Q: The target is glutaredoxin from Flavonifractor plautii.

Target sequence: MAIKVYGSNICPGTMRFVSILTAHGIMPQFINVTGSIDHLKEFITFRDTSPLYDGMRGSGAIGFPLVQLEDGTYTRDVNTVLAGLGIDEKMEFSK

Starting minibinder: SHYYLQNERLLRLYNEIGAAFIKGDKEGFKKKVENFLKELKKVYGDDFKETAREFRRDATNLIRQIADDKERAEKFIEILKEVVKEALN

A: Every structure and outcome here is a computed prediction, not a laboratory measurement.

Q: What does K23Q do in the first round?

A: Predicted binding stays about the same. The binder's Lys23, in helix 1, rests against target Ala23. Glutamine keeps that contact and adds a hydrogen bond to the alanine's backbone, without apparent benefit. The starting sequence remains the working design.

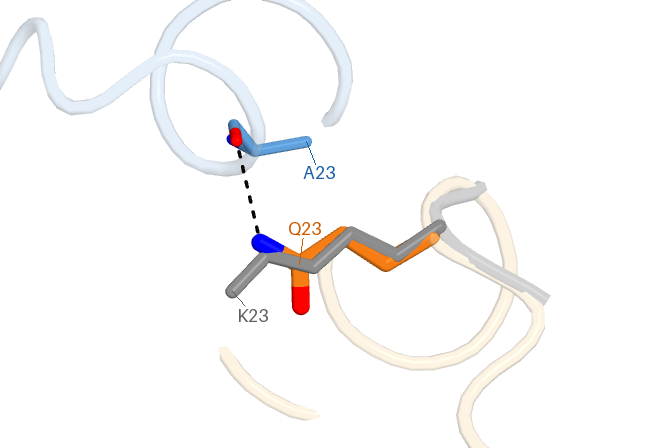
K23Q beside target Ala23, with the old side chain gray, the new one orange and target residues blue. Dashes in these pictures mark polar contacts in a single prediction; only those that persist from model to model count as bonds in the text.

Q: What about K23I/I66E?

A: The pair is predicted to diminish binding sharply, and is dropped. Binder Lys23 lies against target Ala23, and Ile66, in helix 3, against target Arg16, but the variant has no reliable placement. Glutamate might seem to suit arginine, yet it gives up a nonpolar surface. Either swap could be responsible.

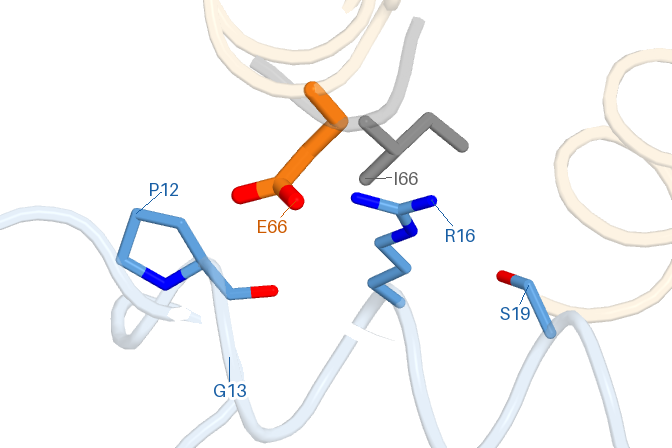
I66E overlaid on the earlier pose, near target Pro12, Gly13, Arg16 and Ser19.

Q: How does A19G fare?

A: It is predicted to boost binding greatly, and enters the working design. In helix 1, binder Ala19 presses on target Thr22 and Ala23, whereas glycine only grazes those two and Ser19. Binder Ile22 now reaches target Ser19, Glu16 meets Thr22, and His2 meets Asn9, though Leu11 loses Asn32. Removing the methyl group may let the helices settle closer, outweighing glycine's usual cost to a helix.

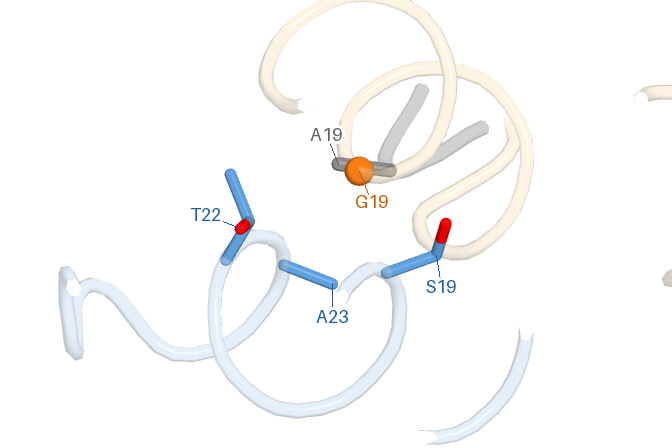
A19G with target Ser19, Thr22 and Ala23.

Q: What happens with I22S?

A: By the model, this variant is far less likely to bind, so isoleucine stays. The binder's Ile22, in helix 1, covers target Ser19, Ile20 and Ala23, a mostly nonpolar patch on a helix. Serine is probably too small and polar to replace it, and no dependable arrangement emerges.

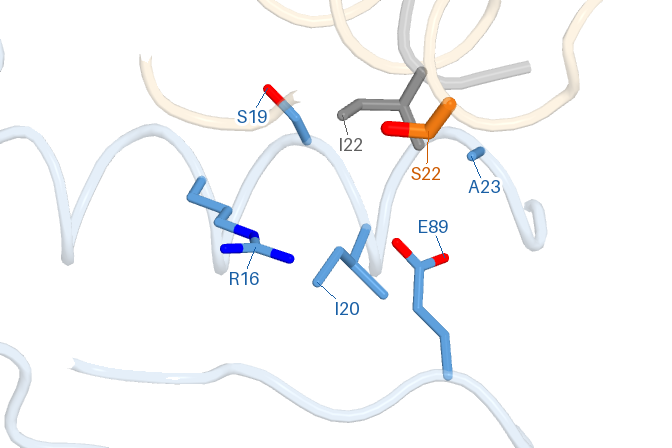
I22S with target Arg16, Ser19, Ile20, Ala23 and Glu89.

Q: And I22Q?

A: It is predicted to destabilize the complex severely and is set aside. The binder's position becomes uncertain again. Glutamine has more reach than serine, but its amide is presumably a poor partner for target Ile20 and Ala23.

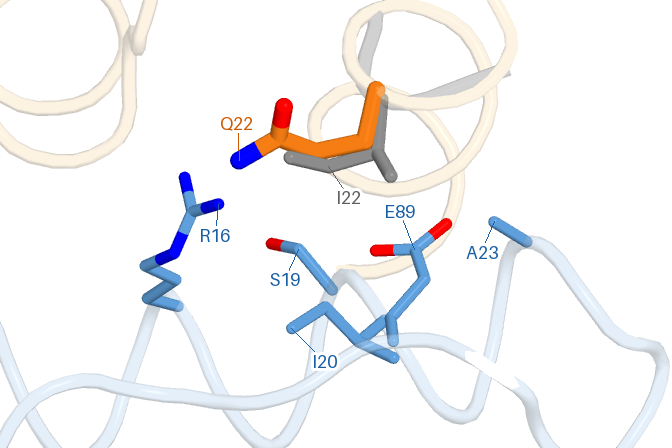
I22Q overlaid on the earlier pose, near target Arg16, Ser19, Ile20, Ala23 and Glu89.

Q: What comes of G19I/K23W?

A: Predicted binding falls steeply, and neither swap is kept. Binder Gly19 and Lys23 both face target Ala23, and the bulkier pair leaves the docking unresolved. Isoleucine could crowd a spot where even alanine does worse than glycine, although tryptophan may contribute too.

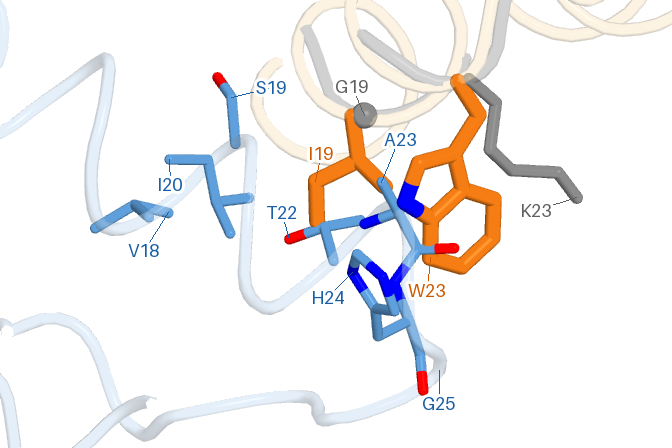
G19I/K23W overlaid on the earlier pose, near target Val18, Ser19, Ile20, Thr22, Ala23, His24 and Gly25.

Q: How does I22R do?

A: The model makes it much less likely to bind, and it is discarded. No convincing complex forms. Arginine brings a long, charged side chain to the patch around target Ile20, where burying a charge would probably be costly.

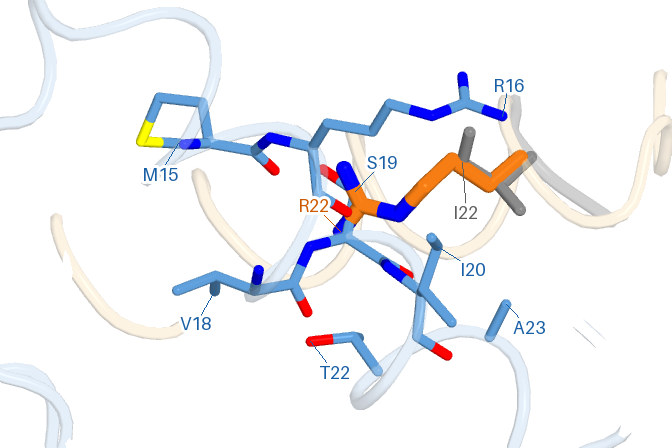
I22R overlaid on the earlier pose, near target Met15, Arg16, Val18, Ser19, Ile20, Thr22 and Ala23.

Q: And I22V?

A: The complex is predicted to be about as stable as before. Valine retains the contacts with target Ser19, Ile20 and Ala23, although binder His2 loses target Asn9 and binder Lys23 loses Ala23. With serine, glutamine and arginine all faring badly, this suggests a need for a branched, nonpolar side chain. The working design keeps isoleucine.

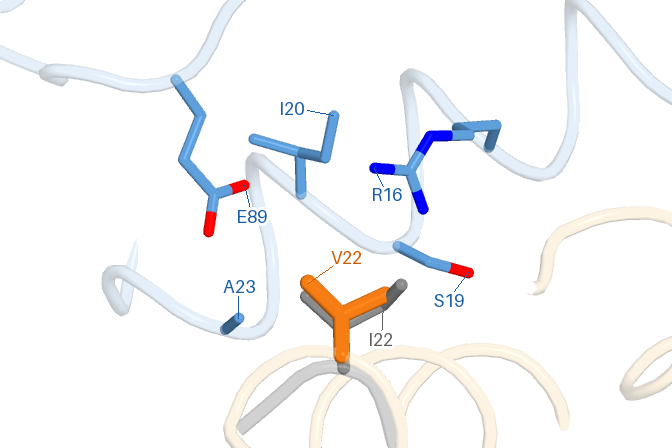
I22V with target Arg16, Ser19, Ile20, Ala23 and Glu89.

Q: What does D68N change?

A: Predicted binding hardly moves, so aspartate stays. Asp68, in a binder loop, forms a salt bridge with target Arg16, and asparagine makes a hydrogen bond instead. Binder Leu11 regains target Asn32, while His2 loses Asn9. A neutral polar partner seems sufficient here.

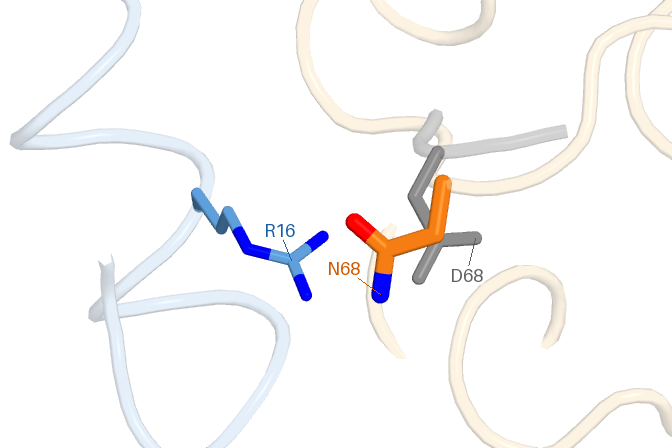
D68N with target Arg16.

Q: How about L62V?

A: It is predicted to diminish binding, and leucine is retained. Both side chains touch target Met15 from binder helix 3, so the contacts alone don't explain the drop. The shorter valine may fit less snugly, and it is generally less suited to helices.

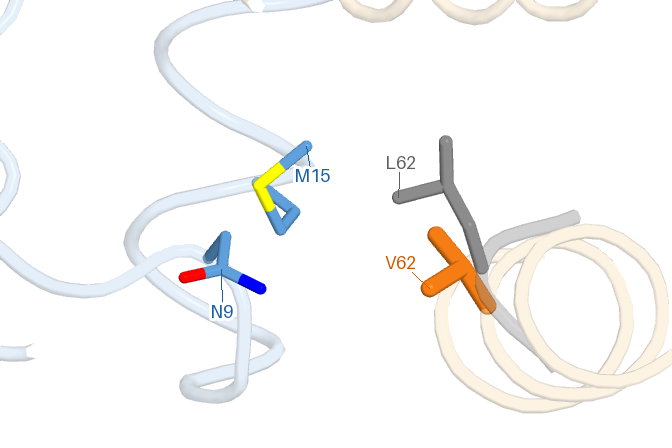
L62V with target Asn9 and Met15.

Q: What is the result of Y14M/K23W?

A: A large destabilization of the complex is predicted, and the pair is left behind. Binder Tyr14, in helix 1, lies against target Met15, and Lys23 against Ala23, but the variant cannot be placed with confidence. Losing the aromatic ring may matter. However, K23W appears in two poor pairs and never alone, so the cause stays open.

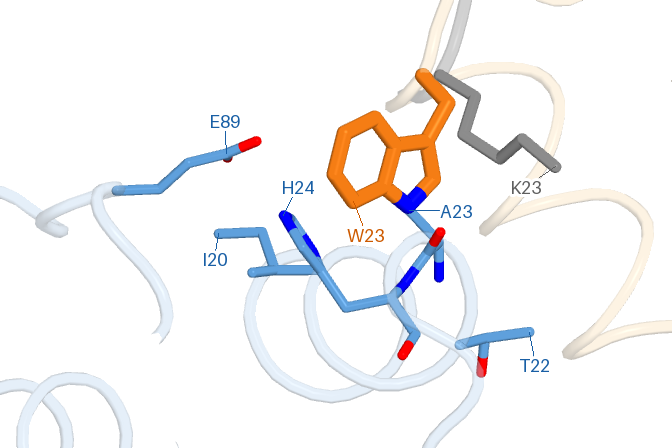
K23W overlaid on the earlier pose, near target Ile20, Thr22, Ala23, His24 and Glu89.

Q: What does L11Q do?

A: This variant is far more likely to bind, by the model, and becomes the working design. Binder Leu11, in helix 1, leans on Phe30 in a target strand. Glutamine preserves that contact and adds a hydrogen bond to Asn9 in a target loop, while binder His2 loses target Ile10. Its carbon stem and amide tip plausibly suit a site that is part aromatic, part polar.

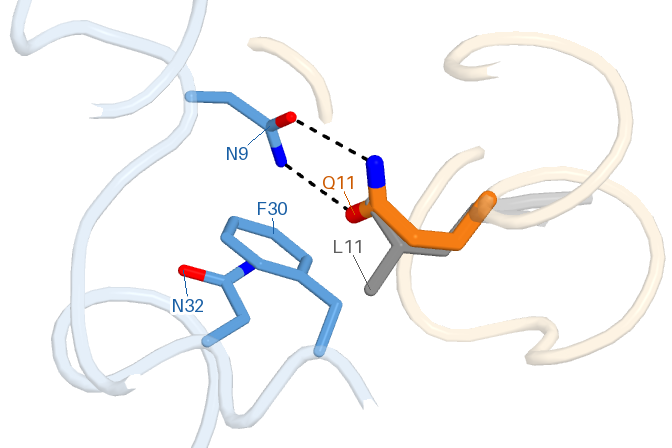
L11Q with target Asn9, Phe30 and Asn32.

Q: And R12E?

A: Predicted binding is essentially unchanged, and arginine stays. The binder's Arg12, in helix 1, has no consistent partner on the target, and glutamate merely brushes Met27. The position is probably too peripheral for its charge to matter much.

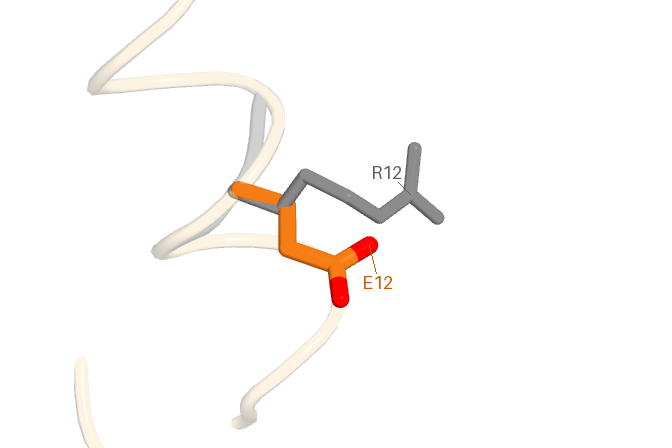
R12E, with no target residue close enough to be drawn.

Q: What follows from G18R?

A: The swap is predicted to destabilize the complex drastically and is rejected. Binder Gly18, in helix 1, just skims target Ser19. With arginine there is no trustworthy pose, suggesting too little room for a large side chain between the helices.

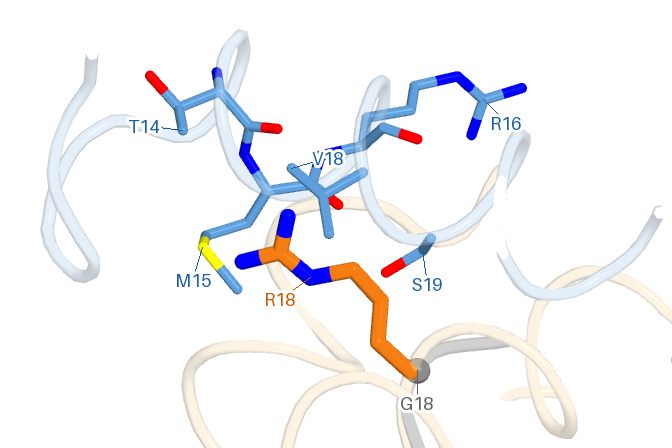
G18R overlaid on the earlier pose, near target Thr14, Met15, Arg16, Val18 and Ser19.

Q: How does K23F turn out?

A: It is about as likely to bind, by the model, and lysine remains. The binder's contact with target Ala23 thins to a light touch. Since glutamine is also tolerated, this position seems permissive, perhaps because it lies at the rim.

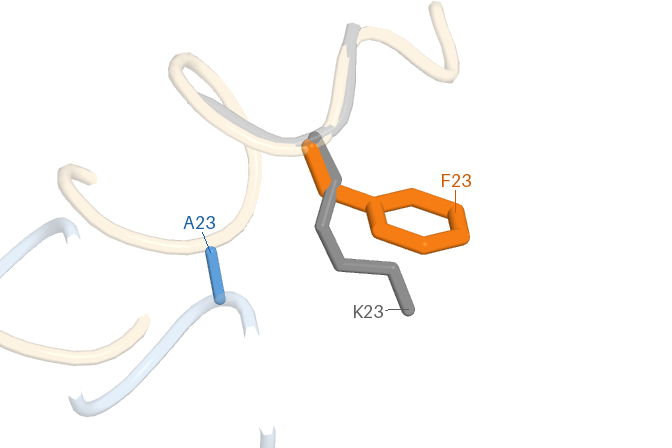
K23F with target Ala23.

Q: What about H2Y?

A: No appreciable change in binding is predicted. His2, in the binder's opening loop, touches target Asn9, and tyrosine reaches Ile10 as well. Extra contact from a possibly flexible end seems to add little, and histidine stays.

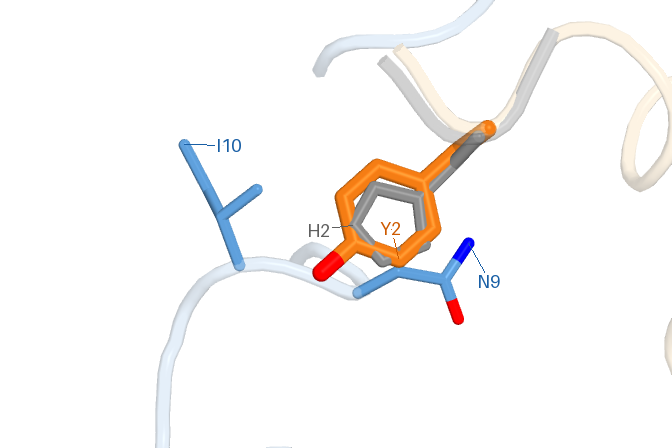
H2Y with target Asn9 and Ile10.

Q: What does N15L/E16L do?

A: Together they are predicted to stabilize the complex, and both join the working design. In helix 1, binder Asn15 touches target Val18. Leucine extends this to Met27 and Phe30, with a backbone-mediated hydrogen bond to Thr22. Binder Glu16 only grazes target Thr22 and Met27, whereas leucine sits firmly on Met27. The hydrogen bond to target Asn9 passes from binder Gln11 to His2. Better coverage of a nonpolar patch is the likely reason, though neither swap can be credited alone.

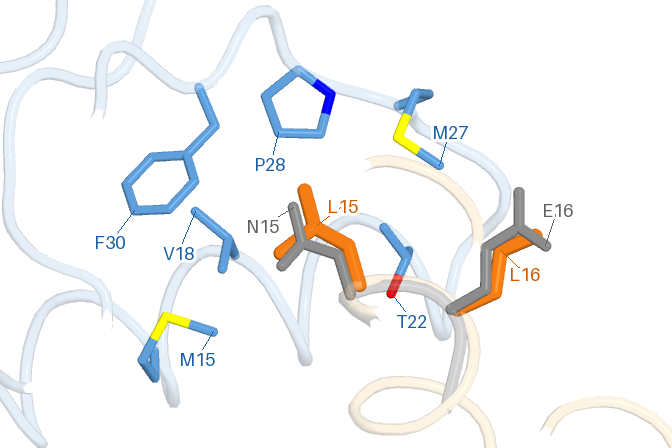
N15L/E16L with target Met15, Val18, Thr22, Met27, Pro28 and Phe30.

Q: And L16G/G18R?

A: Binding is predicted to diminish heavily, so the working design stands. Glycine removes the binder side chain that covers target Met27, arginine occupies the spot beside target Ser19, and the model finds no settled arrangement. G18R alone already does comparable predicted damage, so the effect of L16G is unknown.

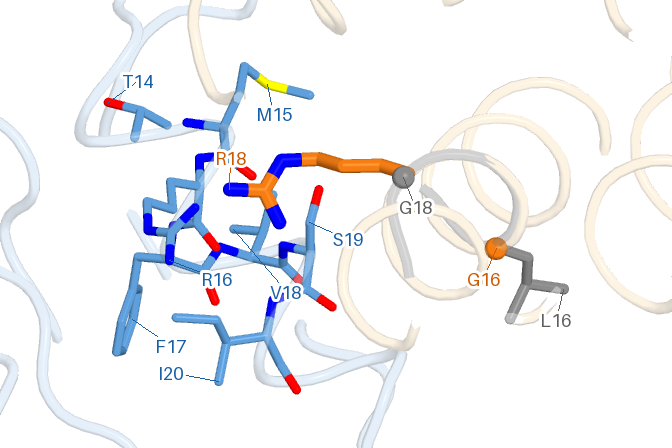
L16G/G18R overlaid on the earlier pose, near target Thr14, Met15, Arg16, Phe17, Val18, Ser19 and Ile20.

Q: Which design comes out best overall?

A: The one carrying L11Q/N15L/E16L/A19G. It has a confidently modelled interface and is predicted to bind far better than the start.

Final sequence: SHYYLQNERLQRLYLLIGGAFIKGDKEGFKKKVENFLKELKKVYGDDFKETAREFRRDATNLIRQIADDKERAEKFIEILKEVVKEALN

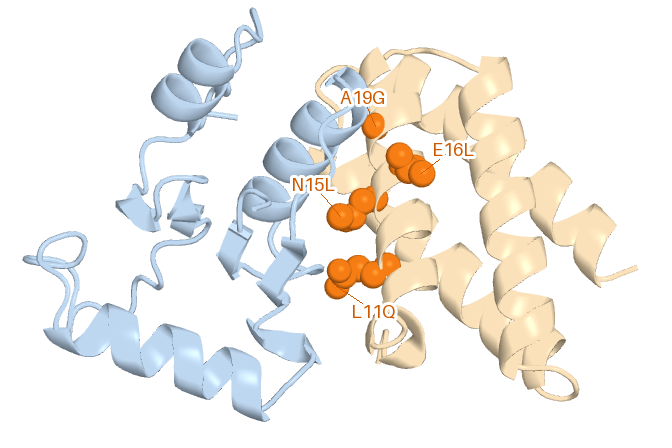
The whole final complex, with the target pale blue, the binder pale orange and side chains that differ from the start as orange spheres.

Q: What does this target want from a binder?

A: The predictions favor a helix lying close against the target's helix around Ser19, Thr22 and Ala23. On the binder, that means glycine at 18 and 19, with isoleucine or valine at 22 to cover target Ile20 and Ala23. Leucines at binder positions 15 and 16 are favored as a pair over target Val18, Met27 and Phe30. Glutamine is preferred to leucine at binder position 11, beside target Phe30, although its hydrogen bond to Asn9 does not persist in the final model.

Binder Tyr14, Leu62 and Ile66 gather around target Met15, with Ile66 also meeting Arg16. Leucine is favored over valine at 62, while 14 and 66 change only in pairs, so their needs are less certain. Binder positions 2, 12, 23 and 68 tolerate the single swaps tried, without predicted gain.

The predictions argue against adding bulk at binder positions 18 and 19, placing a polar or charged side chain at 22, and shortening the leucine at 62.